Target, a Rap1a immunity protein domain-containing protein from Rhizobium: MFSKFIGNLIAVTLCAAPMMAQDLKSRSTYDDTPIVCAAYFRMLVRAYEDDGDQLGAKQYMERFNRSYTQGQANITSVGGTEEEAHKVTQRFIDIISEMAEKRQEPALKSLVAMCNRQFP

Starting nanobody (VHH): QVQLQESGGGLVQAGGSLRLSCAASGSSISIYRMGWYRQAPGKQRELVAVIGNVRIKYADSVKGRFTISRDNAKNTVYLQMDSLRPEDTAVYYCNAELFAFGSLQYWGQGTQVTVSS

Co-folded model of the target and the binder:
């Protein structure tokens, strides 16, 4: 009686928890390279808009759109949502900003080179 | 990483002109906000001019006398300095600030400008 009752309570609790599916989405079970690059390109769009460089902003917006479309598809392929793709993109924007503030130049250089190679 | 090399400094009489150049290598300057800073002996480094792809800003002390420009095809930034004064005497440094990552900056080694009375 104890093991069956405890087992059913545990299974019902785990099965009824939508955050288990979101926990799977938050894990590296998908290729996150496209969404990382989307975060980088979104930051460049904003910087070039702030400079008044509309041509530069447009070029990076086109690269953002290609990378985000693939990144979102990768997230949804493992049960993620569009809202989760937005949140993950913002999280990587924050991570990349912190790398810059901490002067992690080799890591930033590698990220920029990867994104330029994958999304020309 | 971008590497910056300044040139064009020297000795000039007050009222004269100089043109500084900053040649960049290792990366295209099109992804940087470029600038010139200067440091006189015993003073802190101060902004002279900064140029994005579109926006330009000058220090009040040089506005109307100095002109910053960039040539992305030659990977080079220039500072045309006209109506030079003895107070402009300083080491002039080229600076590159990566767009979107304003805390990442790269510096040249500097070029001396000396303006005699």
């Amino acid at each position: 009686m104890f093991s069956k009752f405890i087992g059913n309570l545990i299974a019902v609790t785990l099965c009824a928890a939508p955050m288990m599916a979101q926990d799977l989405k938050s894990r590296s079970t998908y290729d996150d390279t496209p969404i990382v690059c989307a975060a980088y390109f979104r930051m460049l769009v904003r910087a070039y808009e702030d400079d008044g460089d509309q041509l530069g902003a447009k070029q990076y917006m086109e690269r953002f759109n290609r990378s985000y479309t693939q990144g979102q598809a990768n997230i949804t392929s493992v049960g993620g949502t569009e809202e989760e793709a937005h949140k993950v993109t913002q999280r990587f924007i924050d991570i990349i900003s912190e790398m810059a503030e901490k002067r992690q130049e080799p890591a930033l250089k590698s990220l920029v080179a990867m994104c330029n190679r994958q999304f020309p | 990483q971008v590497q910056l090399q300044e040139s064009g400094g020297g000795l000039v009489q007050a009222g004269g002109s100089l043109r500084l150049s900053c040649a960049a290598s290792g990366s295209s300057i099109s992804i940087y906000r470029m600038g010139w800073y200067r440091q006189a002996p015993g003073k802190q480094r101060e902004l002279v001019a900064v140029i994005g792809n579109v926006r330009i800003k000058y220090a009040d002390s040089v506005k109307g006398r100095f002109t910053i420009s960039r040539d992305n095809a030659k990977n080079t930034v220039y500072l045309q300095m006209d109506s030079l004064r003895p107070e402009d005497t300083a080491v002039y440094y080229c600076n590159a600030e990566l767009f979107a990552f304003g805390s990442l900056q790269y510096w040249g080694q500097g070029t001396q400008v000396t303006v005699s009375s």

The site is largely helical. Initially, the nanobody's CDR2 meets an acidic patch formed by target Asp50, Asp51 and Asp53, while CDR3 covers target Tyr40, Met43, Leu44, Tyr48 and Ile96 and reaches the stretch from Ala100 to Glu105. Numbering is sequential along each chain, and all mutations are in the nanobody. Every structure and binding outcome here is a computer prediction, not a measurement.

## Round 1

Glu97→Arg replaces a CDR3 residue with no steady target contact. The mutation is predicted to stabilize the complex, and the variant becomes the incumbent. Arg97 has no steady partner either, but nanobody Arg55 gains a backbone hydrogen bond to target Asp51, and nanobody Ser103 packs against target Glu101. Reversing the charge may suit the acidic surface.

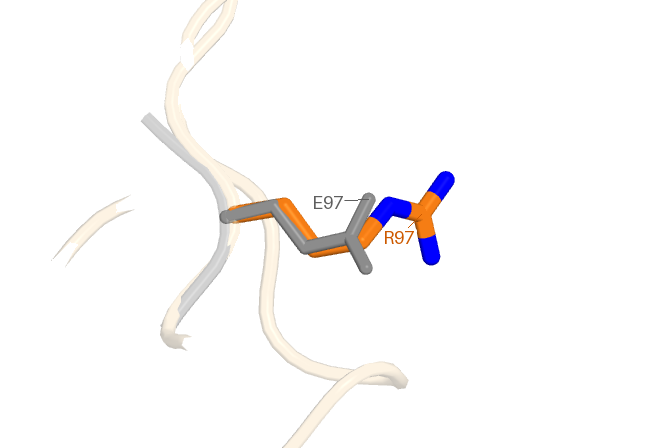
Glu97→Arg, with the old side chain gray and the new one orange; target residues, blue in the close-ups, are too distant to appear here. Dashes in these pictures mark polar contacts in a single prediction; a bond that most other predictions lack is treated as absent in the text.

## Round 2

Arg55→Tyr alters a CDR2 residue that hydrogen-bonds to the backbone of target Asp50 and contacts target Asp51. The variant is expected to be a much weaker binder and is discarded. It has no reliable pose, plausibly because the acidic patch needs arginine's positive charge.

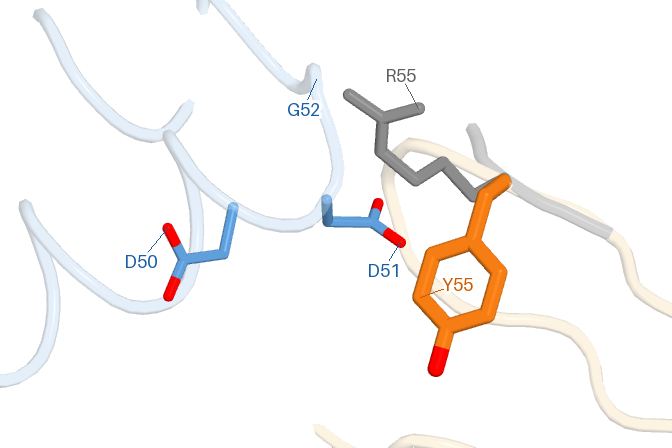
Arg55→Tyr, overlaid on the earlier pose beside target Asp50, Asp51 and Gly52.

## Round 3

Ser30→Thr in CDR1 is paired with Tyr106→Trp in CDR3. The serine grazes target Tyr48, and the tyrosine rests on target Glu105. Together the mutations are predicted to destabilize the complex greatly, and both are dropped. The nanobody cannot be placed with confidence. Added bulk may be responsible, but at which position is unknown.

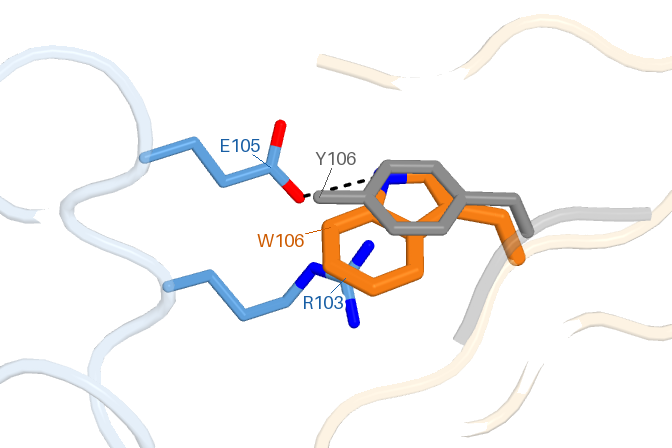
Tyr106→Trp near target Arg103 and Glu105.

## Round 4

Val54→Asn in CDR2 accompanies Leu104→Phe in CDR3. The valine lies against target Asp51, Gly52 and Asp53, with a backbone hydrogen bond to Asp51, and the leucine against target Ala100, Arg103 and Glu105. A far weaker binder is expected, so the incumbent stays. No dependable pose emerges. Either added polarity or a bulkier ring could spoil the packing.

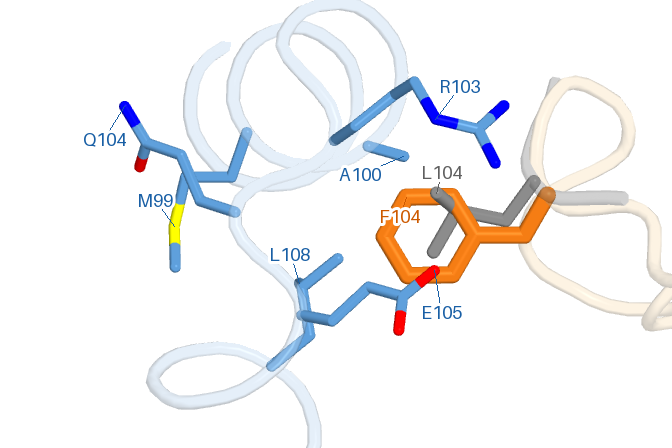
Leu104→Phe near target Ala100, Arg103, Glu105 and Leu108.

## Round 5

Gly52→Asp adds a side chain in CDR2, where the glycine only brushes target Asp51. This is predicted to stabilize the complex substantially and is carried forward. Asp52 hydrogen-bonds to target Tyr48, and the pose shifts. Nanobody Ile31 reaches target Lys109 and Val112, and nanobody Val54 meets target Gln59, while nanobody Asn53 leaves target Asp51 and Asp53. A carboxylate is a good acceptor for a tyrosine hydroxyl and probably anchors the new arrangement.

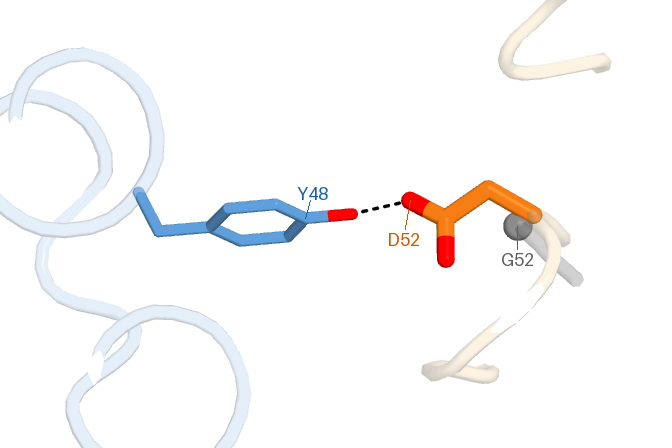
Gly52→Asp beside target Tyr48, with the old nanobody overlaid on the new pose.

## Round 6

Ser27→Trp enlarges a CDR1 residue in marginal contact with target Lys109. The variant is expected to be a much weaker binder and is set aside. Trp27 hydrogen-bonds to target Glu105 and packs against target Pro106 and Lys109, so its added contacts do not explain the result.

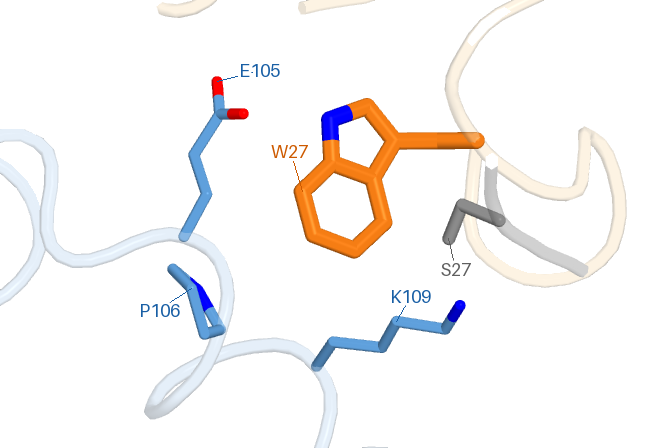
Ser27→Trp beside target Glu105, Pro106 and Lys109.

## Round 7

Ser28→Asp changes a CDR1 residue without a stable target partner. Destabilization of the complex is predicted, and serine is retained. Asp28 also finds no partner. Elsewhere, nanobody Lys57 loses a salt bridge to target Asp51, and nanobody Phe99 leaves target Leu44. Extra negative charge may be unfavorable here, though the link is indirect.

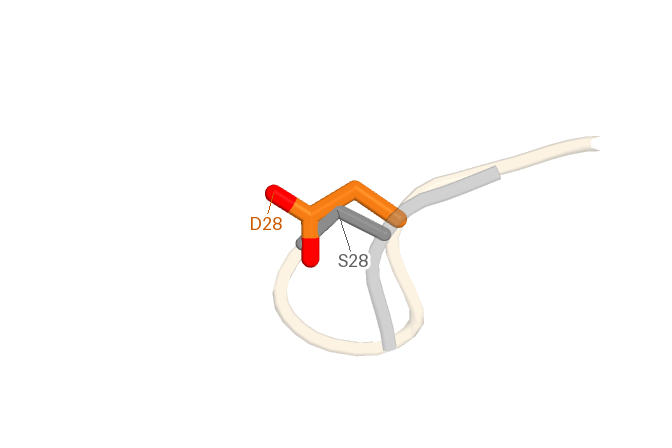
Ser28→Asp, with no target residue near enough to draw.

## Round 8

Gly102→Leu fills out a CDR3 position that has no persistent target contact. The variant is expected to be a stronger binder and takes over as the incumbent. Leu102 makes no steady contact itself, but the pose shifts. In CDR1, Ser27, Ser28 and Ile31 gain contacts with target Glu105, Lys109 and Leu108, respectively, while some CDR2 and CDR3 contacts lapse. Replacing a flexible glycine may restrict the loop helpfully.

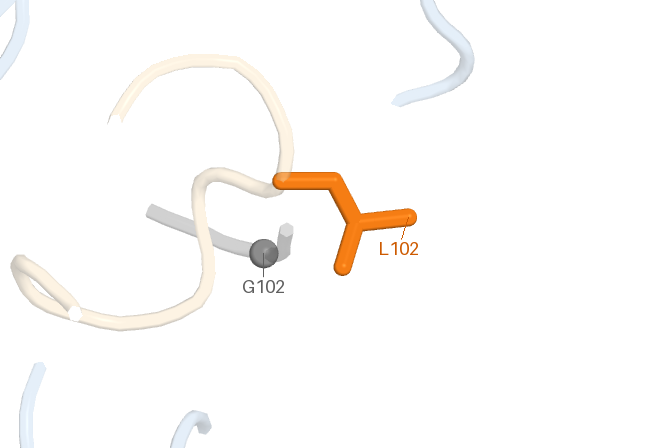
Gly102→Leu, with the old nanobody overlaid on the new pose and no target residue within drawing range.

## Round 9

Leu98→Pro alters a CDR3 residue packed against target Ala100. The complex is predicted to be severely destabilized, and the mutation is rejected. No trustworthy pose is found. Proline lacks a backbone NH and restricts backbone angles, so it may distort the base of the loop.

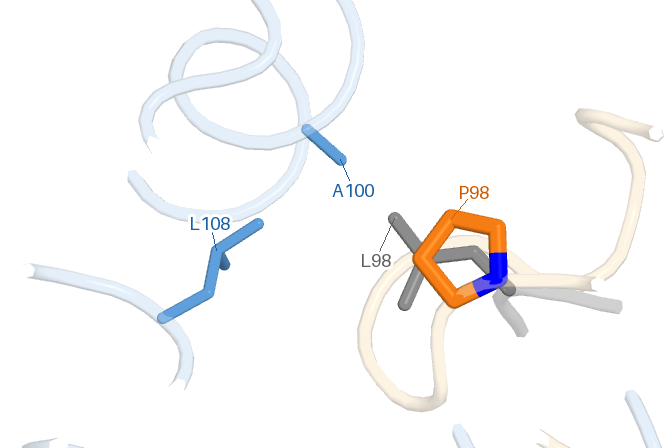
Leu98→Pro near target Ala100 and Leu108.

## Round 10

Asp52→Gly removes a CDR2 side chain that now hydrogen-bonds to and packs against target Tyr48 and Tyr60. The reversion is expected to give a far weaker binder, so aspartate stays. The variant lacks a well-defined pose, consistent with these tyrosine contacts anchoring the nanobody.

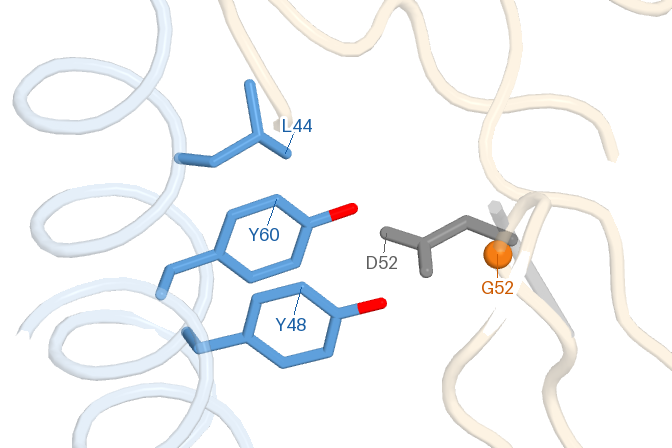
Asp52→Gly, overlaid on the earlier pose beside target Leu44, Tyr48 and Tyr60.

## Round 11

Ile31→Ser in CDR1 is combined with Asp52→Gly. The isoleucine packs against target Leu108, Lys109 and Val112, and the aspartate engages target Tyr48 and Tyr60. The pair is predicted to destabilize the complex sharply and is not kept. In a different pose, Ser31 has no steady contact and nanobody Gly52 merely skims target Asp51. Losing Asp52 alone is already very costly, so the serine's effect is unresolved.

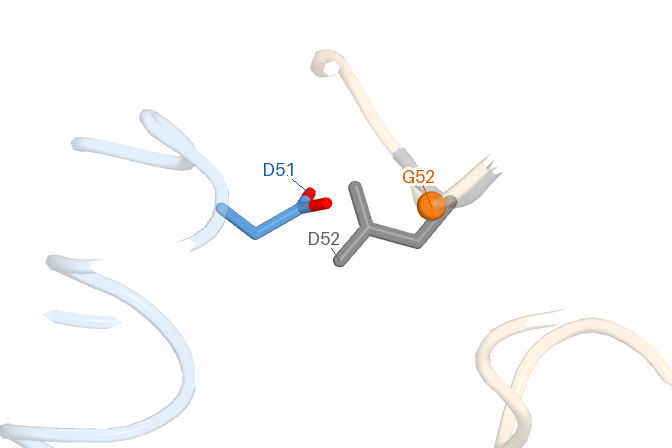
Asp52→Gly near target Asp51, with the old nanobody overlaid on the new pose.

## Round 12

Ala100→Pro changes a CDR3 residue resting on target Ala47. Predicted stability is essentially unchanged, and the incumbent remains. Pro100 packs against target Met43 and Leu44 in a shifted pose. Nanobody Arg55 and Lys57 gain contacts at the acidic patch, while CDR1 gives up several, including Ile31's with target Leu108. The gains and losses appear to cancel.

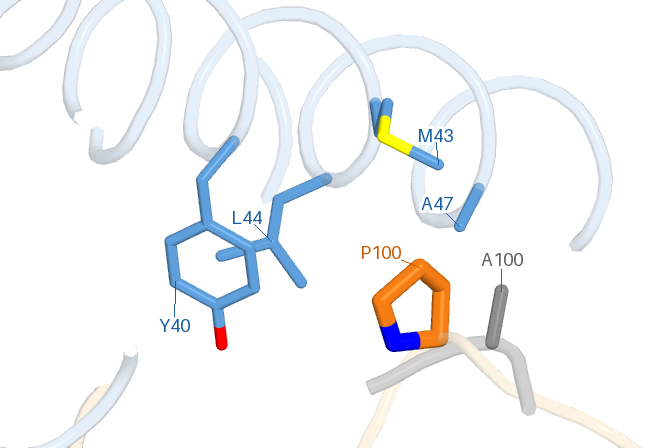
Ala100→Pro near target Tyr40, Met43, Leu44 and Ala47, with the old nanobody overlaid on the new pose.

## Round 13

Ile31→Phe puts an aromatic ring where isoleucine meets target Leu108, Lys109 and Val112. A much weaker binder is expected, and isoleucine is kept. The pose shifts, leaving Phe31 on target Lys109 alone. Despite gains elsewhere, nanobody Ser27 and Ser28 lose their contacts with target Glu105 and Lys109. The ring probably fits this helix face less well than a compact, branched side chain.

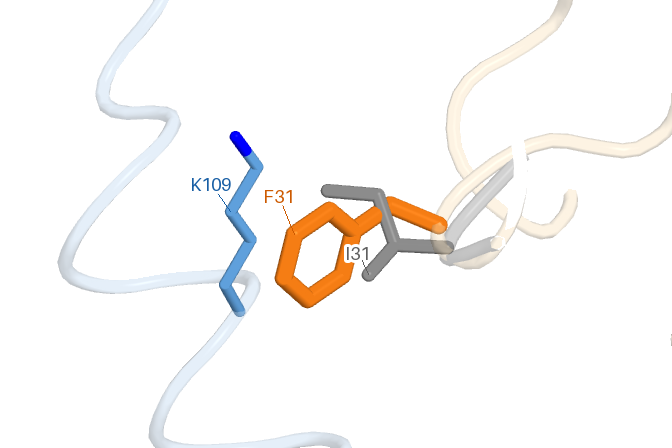
Ile31→Phe beside target Lys109, with the old nanobody overlaid on the new pose.

## Round 14

Asp52→Ile substitutes a hydrocarbon for the carboxylate bonded to target Tyr48 and Tyr60. The mutation is predicted to destabilize the complex strongly and is discarded. Ile52 keeps packing and a backbone hydrogen bond with target Tyr48 but loses target Tyr60. With the glycine result, this suggests that the position needs side-chain hydrogen bonding as well as volume.

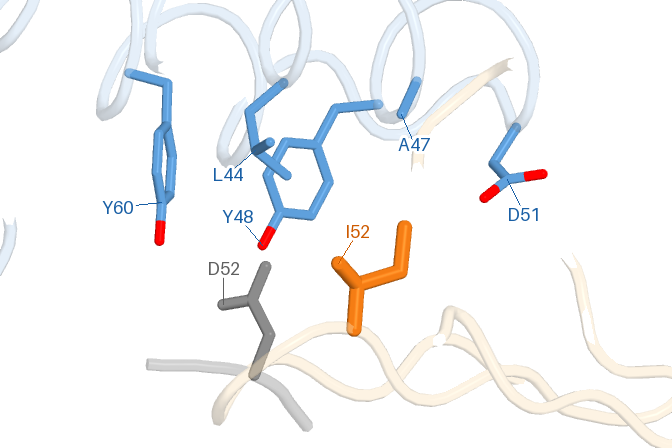
Asp52→Ile among target Leu44, Ala47, Tyr48, Asp51 and Tyr60.

## Round 15

Leu98→His and Tyr106→Gln are made together in CDR3. The leucine contacts target Ala100, and the tyrosine now hydrogen-bonds to target Arg103. This variant is expected to be a stronger binder and becomes the incumbent. His98 still meets target Ala100, whereas Gln106 has no steady contact. Nanobody Phe99 trades target Met43 and Ala100 for Leu108 and Val112, and nanobody Ile31 trades target Val112 for Glu105. This repacking may underlie the gain, which cannot be assigned to either mutation.

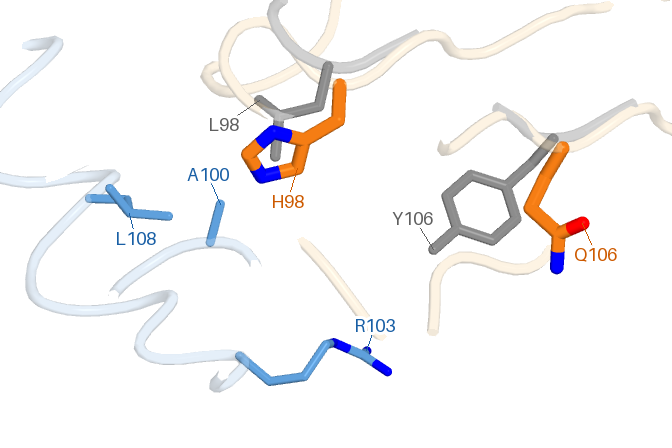
Leu98→His and Tyr106→Gln near target Ala100, Arg103 and Leu108.

## Round 16

Asn53→Tyr enlarges a CDR2 residue lying against target Asn116. The variant is expected to bind about as well as the incumbent, which is retained. Tyr53 keeps that contact and also reaches target Val112, suggesting room for a ring but little benefit from it.

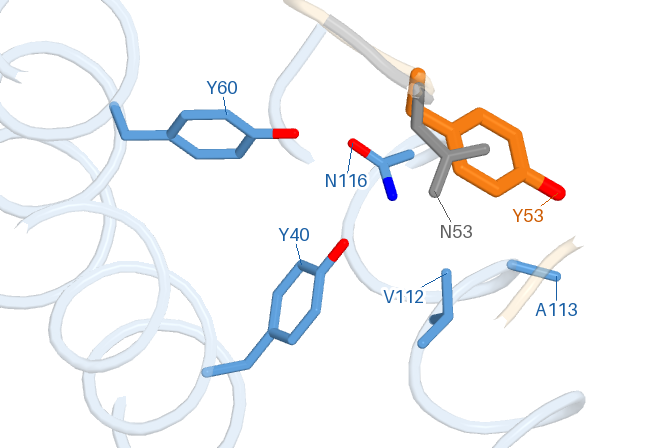
Asn53→Tyr near target Tyr40, Tyr60, Val112 and Asn116.

## Final design and target preferences

The best design comes from round 15 and carries Gly52→Asp, Glu97→Arg, Leu98→His, Gly102→Leu and Tyr106→Gln. Its interface is modelled with confidence, and it is expected to be a much stronger binder than the starting nanobody.

Final sequence: QVQLQESGGGLVQAGGSLRLSCAASGSSISIYRMGWYRQAPGKQRELVAVIDNVRIKYADSVKGRFTISRDNAKNTVYLQMDSLRPEDTAVYYCNARHFAFLSLQQWGQGTQVTVSS

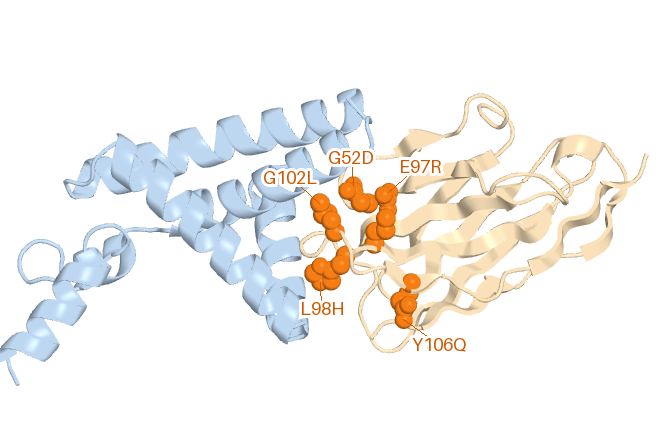
The final complex, with the target pale blue, the nanobody pale orange and side chains that differ from the start as orange spheres.

The predictions most clearly favor aspartate at nanobody position 52, hydrogen-bonded to target Tyr48 and Tyr60. They also favor positive charge facing the acidic patch: in the final model, nanobody Arg33 and Arg97 form salt bridges with target Asp51, and nanobody Arg55 with target Asp53.

Hydrophobic packing completes the interface. Nanobody Phe99, never itself mutated, covers target Tyr40, Leu44, Ile96, Leu108 and Val112. Compact Ile31 of the nanobody fits against target Glu105, Leu108 and Lys109, flanked by small Ser27 and Ser28, and nanobody Leu102 ends up on target Ala47. His98 and Gln106 in CDR3 are favored as a pair.

In the nanobody, the predictions disfavor glycine or isoleucine at 52, tyrosine at 55, large aromatics at 27 or 31, aspartate at 28 and proline at 98. The pairs Thr30 with Trp106 and Asn54 with Phe104 also fare poorly, whereas Tyr53 and Pro100 are tolerated without predicted gain.